# Design review: a helical minibinder against amidophosphoribosyltransferase

The starting design was a 77-residue minibinder that laid its first two helices against amidophosphoribosyltransferase from Pseudomonadota.

Target sequence: MPSNRPACLGCALLLEAQSATGLCGQCLKQAPLYNRVWSPWRYETPLPYLISRWKYQADFSAGRLLASLMLGAWQEAGLQPPEVLLPVPMHRQRLQQRGFNHSLWLAQYLSRHLQIKVDTHYLQRTQATATQQGLSARARQRNLRSVFALRGNPGYRHVAVIDDVMTTGATANAIAALLRSQQITRLQLWCLARTPHH

Starting design: NDDNDEDDEDARLEIKAKLLKQIMALAKKDKAKAEEMAKFLMSLTDEEMKEFMREVKGLTPEEIFEVFLRWFRRRNQ

The predicted pose of the binder on its target:
Amino acid sequence: MPSNRPACLGCALLLEAQSATGLCGQCLKQAPLYNRVWSPWRYETPLPYLISRWKYQADFSAGRLLASLMLGAWQEAGLQPPEVLLPVPMHRQRLQQRGFNHSLWLAQYLSRHLQIKVDTHYLQRTQATATQQGLSARARQRNLRSVFALRGNPGYRHVAVIDDVMTTGATANAIAALLRSQQITRLQLWCLARTPHH
Amino acid sequence: NDDNDEDDEDARLEIKAKLLKQIMALAKKDKAKAEEMAKFLMSLTDEEMKEFMREVKGLTPEEIFEVFLRWFRRRNQ
Repeated sequence: MPSNRPACLGCALLLEAQSATGLCGQCLKQAPLYNRVWSPWRYETPLPYLISRWKYQADFSAGRLLASLMLGAWQEAGLQPPEVLLPVPMHRQRLQQRGFNHSLWLAQYLSRHLQIKVDTHYLQRTQATATQQGLSARARQRNLRSVFALRGNPGYRHVAVIDDVMTTGATANAIAALLRSQQITRLQLWCLARTPHH
Repeated sequence: NDDNDEDDEDARLEIKAKLLKQIMALAKKDKAKAEEMAKFLMSLTDEEMKEFMREVKGLTPEEIFEVFLRWFRRRNQ
């Protein structure tokens, strides 16, 4: 079973052995901007197959299976519930290719079963213009750093950001940097699966 | 009975989730077979799942998985 345990209490990276702090070496050296990433599984067989069917073939029966298992794992984990679920906004081009936002879909499933509201207005993706063609590599890097924005000030203290797979953590770090300047005292990121190595 | 198809959909999801959980446990021993089993599970139609559920009625989780393995082997012949 690709259970993601023991996992770093900061970034959810699989640990080879239980540490005294429960943190990986990188989180010990440089505390992450989020309080915790929670991921019940590693991104390993058979999960890539099921996630691919859900994301690229719009197989919602695969999505419901994954979400049902994630829900059960969350309930067994005994985590304190957040006030609100914040789905990662999807890039416009990818939304057109796939037809739906996977993080929103997953957040809505969890919301119905956990009775935690979903907020789709607070965390947003800036609209990229169609004229990004011809930009230098440096200009594209700057655009990636500013792809998220906050709208309004709803005053949340405990939030969970919802995504499907965490690989490098770049999305998690970008969103955490925005939310760190708010009155949030507990910032969690939830994903179905975490890659075991970078 | 046409009136109960929507209620049966939740029951089919529940048994698929339990089977998938056991397939995921097997992935530690044999990743290729676990992937084939997951593909087979997702290939089952609603009618095939209704038939499977009738066959496993009253069985333990271990017995249900043994029936699933027999279906898996039969599919590949």

Binder helix 1 followed a largely hydrophobic strip, with L13, K16, A17, L20 and K21 spread over the target's R64, L65, L69 and L50. At one end, binder E9 formed a salt bridge with target R64. At the other, binder M24 nestled among target M1, P2, W41, P46 and L47 and shared a backbone hydrogen bond with M1. From binder helix 2, K31 met target T45, A38 and K39 lay against target Y49, and M42 reached target L50, S61, A62 and L65.

All structures and binding effects described here were computed, not measured. Each variant was made from the running best, initially the starting design, and compared with it.

## 1. L20F and K21R

Both changes fell in binder helix 1, where L20 had rested on target L50, L65 and L69, and K21 on target L69. With the pair in place, the binder was predicted to bind better, and this variant became the running best.

F20 kept the leucine's partners and added target P46 and L47, while R21 stayed on target L69. Binder M24 gained target L69, and binder M42 traded target S61 for Y49. The larger ring probably filled the hydrophobic surface more completely, although neither change was tested alone.

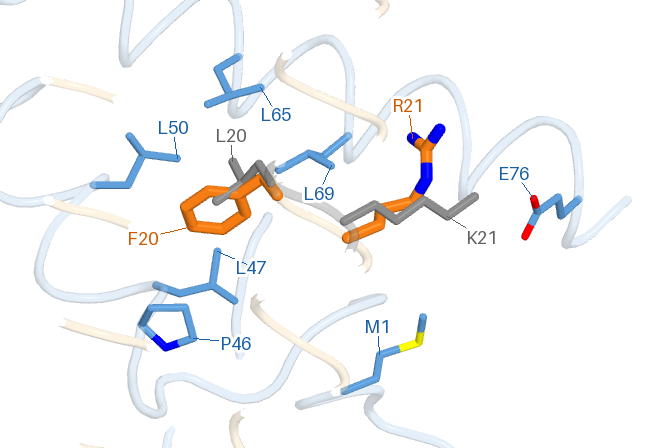
L20F and K21R near target P46, L47, L50, L65 and L69, with old side chains in gray, new ones in orange and target residues in blue. Each close-up shows one of several predicted models, with close polar atoms joined by dashes; the text goes by what most predictions agree on, which may be fewer bonds.

## 2. K39F

Binder K39, in helix 2, had lain against target Y49. With phenylalanine there, the binder appeared in the predictions to fall far short of the running best, and the change was dropped.

The complex could not be modelled reliably, so no new contacts could be read. Lysine can lay its flexible chain along a tyrosine while keeping its charge in water, and a rigid ring may not have fitted the same space.

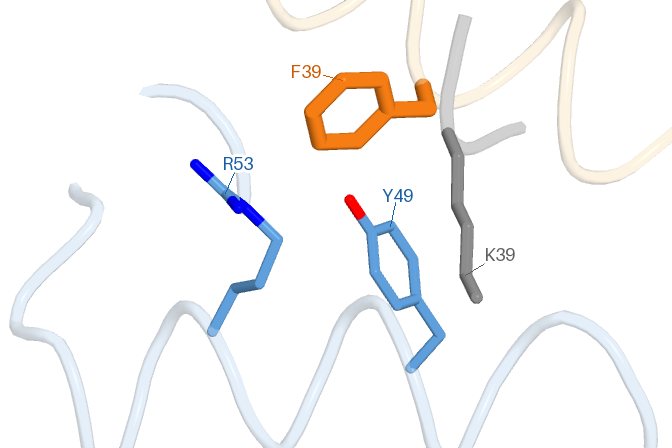
K39F beside target Y49 and R53.

## 3. I23W and M42V

Binder I23, in helix 1, had only grazed target P46, while M42, in helix 2, had sat against target Y49, L50 and A62. Owing to the two changes together, the complex was predicted to weaken greatly, and neither was kept.

No dependable binding arrangement emerged. Valine is shorter than methionine and less comfortable in a helix, and tryptophan needs much more room than isoleucine, so either could have been responsible.

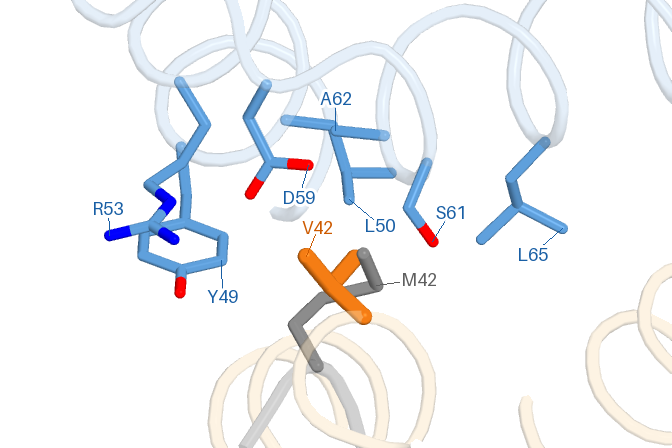
M42V with target Y49, L50, A62 and their neighbors.

## 4. A17V

Binder A17, in helix 1, had made only glancing contact with target L65, S68 and L69. As I read the prediction, A17V was a non-event for binding, and the running best kept its alanine.

V17 settled against target L65, but binder L13 lost target S68 and binder R21 lost target L69. The added bulk may have gained about as much locally as it cost nearby.

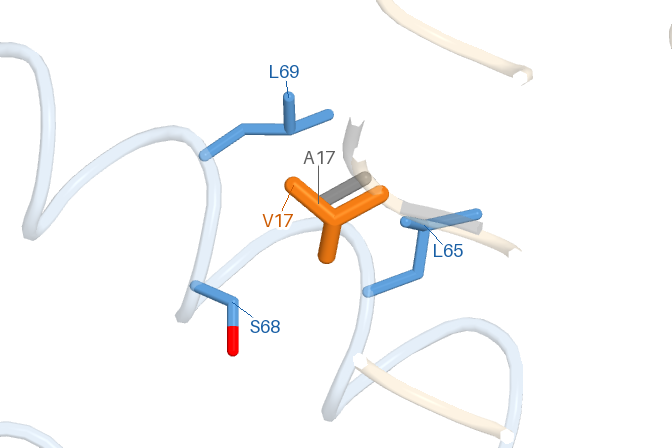
A17V facing target L65, S68 and L69.

## 5. L13Q

Binder L13, in helix 1, had covered target R64, L65 and S68. The L13Q change hurt predicted binding badly and was discarded.

Q13 held on to target R64 alone. Glutamine is close to leucine in size, but its polar amide was probably a poor cover for the nonpolar side chain of target L65.

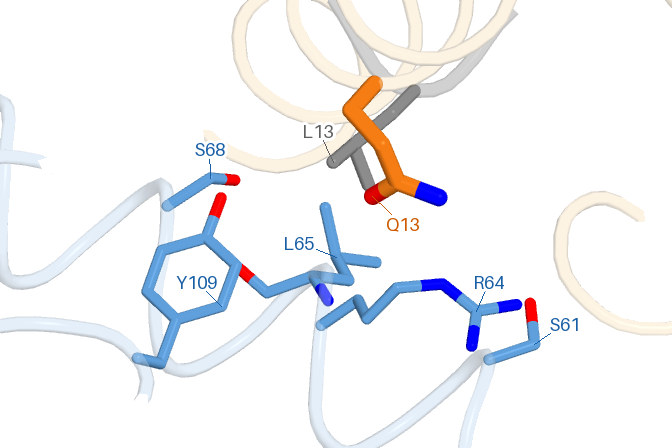
L13Q near target R64, L65 and S68.

## 6. K31E

Binder K31, in helix 2, had leaned on target T45. With glutamate in its place, the binder was expected to bind far worse, so the lysine stayed.

The binder's placement became too uncertain to show contacts. One possible reason was electrostatic: target E44 adjoins T45, and reversing the binder's charge here may have brought like charges together.

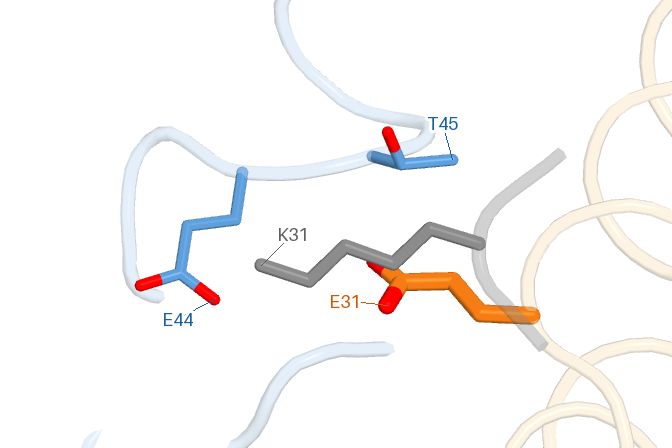
K31E next to target E44 and T45.

## 7. R21K and A25E

In binder helix 1, R21 had rested on target L69, and A25 had just brushed target M1. With both changes in place, the binder appeared to match the running best in predicted binding, and they were not carried forward.

K21 touched target M1 as well as L69, while E25 lay against M1 and hydrogen-bonded to its backbone. A bond to an exposed, probably mobile chain end may have been worth little. The result also hinted that arginine was not essential at binder position 21.

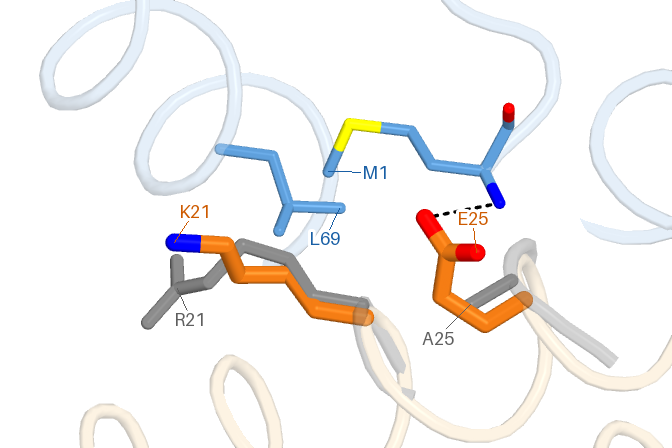
R21K and A25E with target M1 and L69.

## 8. M42Q

Binder M42 had reached from helix 2 to target Y49, L50 and A62. Owing to M42Q, the modelled complex weakened sharply, and methionine was retained.

There was no trustworthy structure to inspect, but this single change showed that the position mattered in its own right. Glutamine has nearly the reach of methionine, which suggested that the site needed nonpolar character and that length alone was not enough.

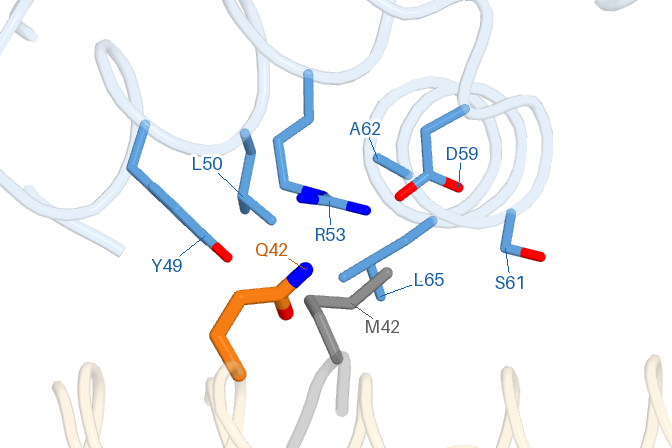
M42Q among target Y49, L50, S61, A62 and L65.

## 9. F20I and R21V

In binder helix 1, F20 had spanned target P46, L47, L50, L65 and L69, with R21 also on target L69. To my eye, the pair was a heavy loss for predicted binding, and the running best stood.

The binder could not be placed with any certainty. Isoleucine probably could not cover the surface that the ring had, and two new β-branched residues side by side may have destabilized the helix. Their effects could not be separated.

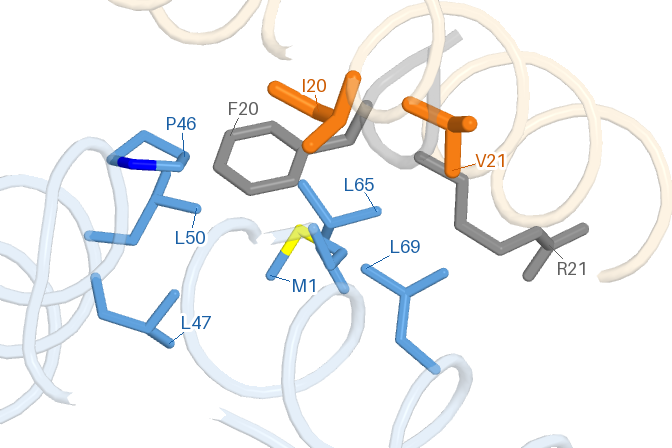
F20I and R21V against target P46, L47, L50, L65 and L69.

## 10. L13M and K39R

Binder L13, in helix 1, had contacted target R64, L65 and S68, and binder K39, in helix 2, had contacted target Y49. The combined change hurt computed binding and was set aside.

M13 kept target R64 and L65 but not S68, R39 stayed on target Y49, and binder M42 regained target S61. Leucine's branched shape may have fitted better, but these modest shifts did not clearly explain the loss or assign it to either change.

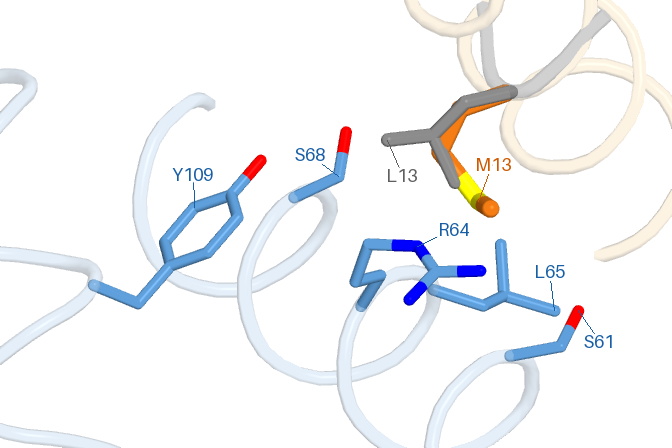
L13M alongside target R64, L65 and S68.

## 11. R21K and L69E

Binder R21 had touched target L69, whereas the binder's own L69, in helix 4, had no lasting contact with the target. With these changes in place, the binder was predicted to underperform the running best by a wide margin, and both were dropped.

K21 still met target L69, and binder E69 made no steady contact, although binder M24 lost its hold on target L69. That seemed too little to explain so large a loss. Since R21K had been tolerated in variant 7, L69E was the likelier cause, perhaps because a charge disturbed the packing of the binder's own helices.

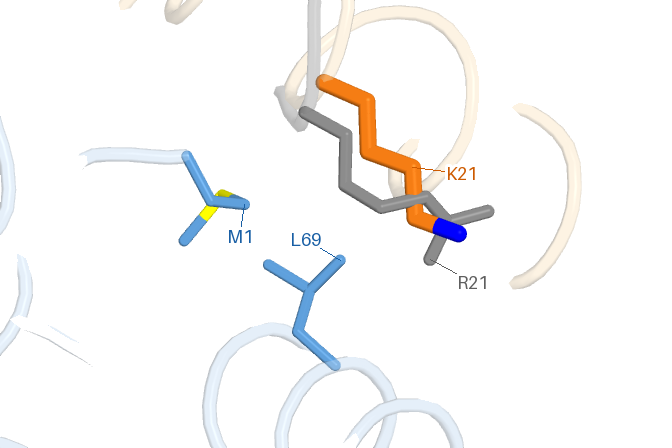
R21K near target M1 and L69.

## 12. E9D and I23K

In binder helix 1, E9 had formed the salt bridge with target R64, and I23 had lightly touched target P46. Owing to this pair of changes, the complex was expected to weaken severely, and the running best was unchanged.

No reliable picture of the interface resulted. The shorter aspartate might have fallen short of target R64, or lysine might have put a charge where the binder needed a hydrophobic side chain. This variant alone could not distinguish the two.

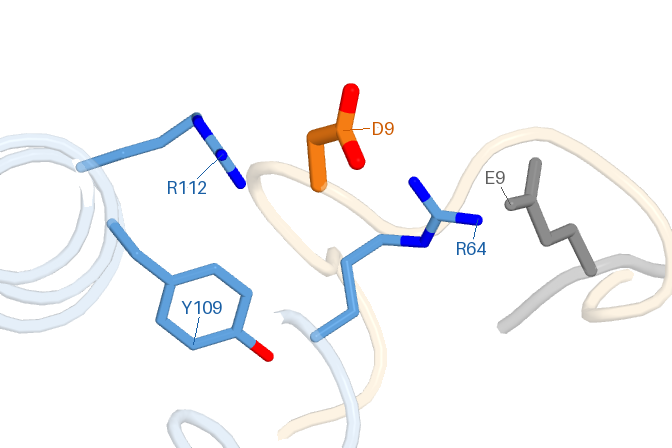
E9D near target R64, Y109 and R112, with the variant laid onto the earlier design's pose.

## 13. E9D

Here the only change was to shorten binder E9, the salt-bridge partner of target R64. The way I saw it, E9D made no real difference to predicted binding, and glutamate remained.

D9 made only faint contact with target R64, so the salt bridge seemed dispensable, as exposed ones often are. That pointed to I23K, alone or in combination, as the trouble in variant 12. Given its slight target contact, binder I23 may have served mainly to support the fold.

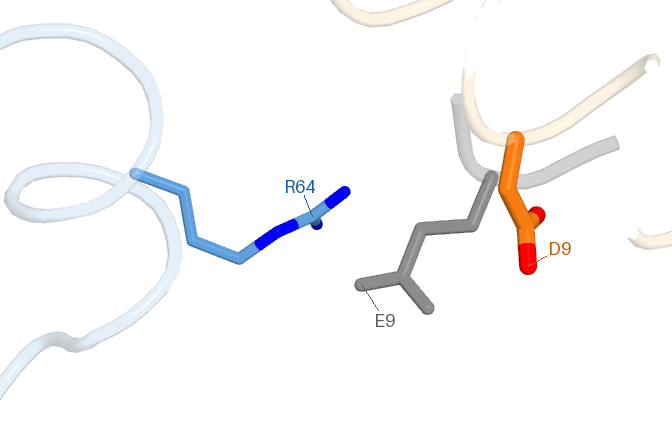
E9D opposite target R64.

## 14. E35I and M42V

In binder helix 2, E35 had skimmed target T45, P46 and Y49, while M42 had pressed against target Y49, L50 and A62. The double change did great harm to predicted binding and was not kept.

The bound arrangement was too uncertain to interpret. Suspicion fell on M42V, since variants 3 and 8 had also replaced this methionine and fared very poorly, but a contribution from E35I could not be excluded.

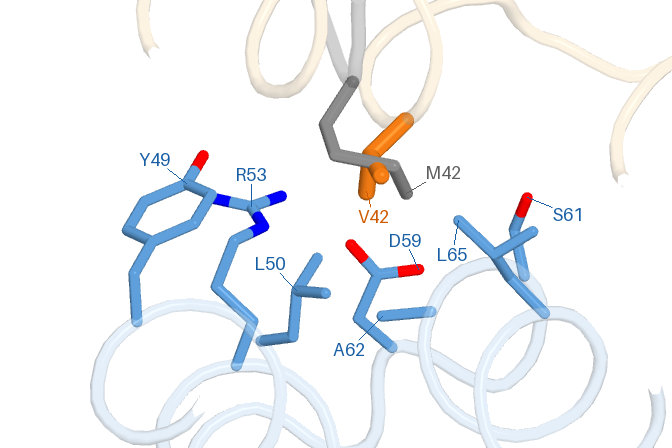
M42V in the vicinity of target Y49, L50 and A62.

## 15. E35L

This variant changed only binder E35, with its marginal contacts to target T45, P46 and Y49. With leucine in place, the binder was predicted to bind better, and it became the running best.

L35 rested against target Y49. A nonpolar side chain probably suited the tyrosine ring better than a carboxylate had. Position 35 could thus accept a hydrophobic residue, though this did not establish that β-branched isoleucine would serve.

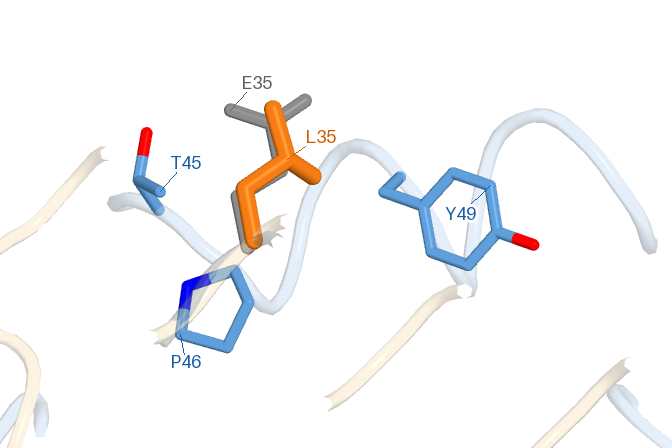
E35L with target T45, P46 and Y49.

## The final design and what the target wants

The best design overall was variant 15, carrying L20F, K21R and E35L. It was predicted to bind far better than the starting design, and its interface was modelled with confidence.

Final design: NDDNDEDDEDARLEIKAKLFRQIMALAKKDKAKALEMAKFLMSLTDEEMKEFMREVKGLTPEEIFEVFLRWFRRRNQ

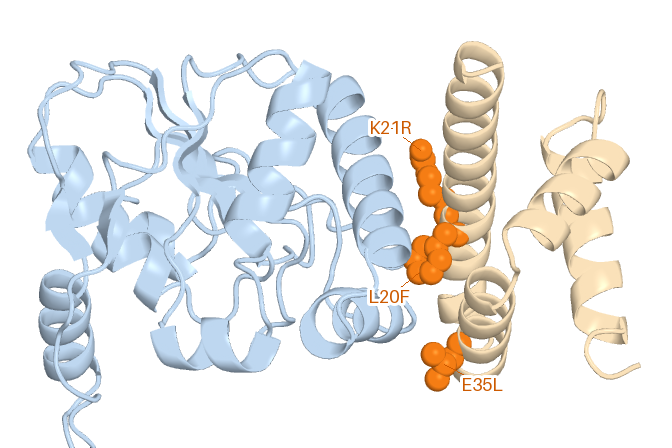
The whole final complex, with the target in pale blue, the binder in pale orange and side chains that differ from the start as orange spheres.

The predictions favored a well-fitted hydrophobic face spread over two helices. On binder helix 1, that meant leucine at 13 over target R64, L65 and S68, and phenylalanine at 20 across target P46, L47, L50, L65 and L69. Position 21 seemed to accept either arginine or lysine beside target L69. Binder M24, against target P2, W41, P46 and L47, and K28, against target M1, completed this side but were never varied.

On binder helix 2, the predictions favored surrounding target Y49 with leucine at 35, lysine at 39 and methionine at 42, alongside the unvaried A38. They also preferred lysine to glutamate at 31, by target T45.

The clearest things to avoid in the binder were a polar amide at 13 or 42, an acid at 31 and phenylalanine at 39. Paired changes also cast doubt on β-branched residues at 20, 21 and 42, bulk or charge at 23, and charge at the binder's own position 69. Keeping the salt bridge to target R64, enlarging binder A17 or adding a hydrogen bond to target M1 brought little predicted benefit.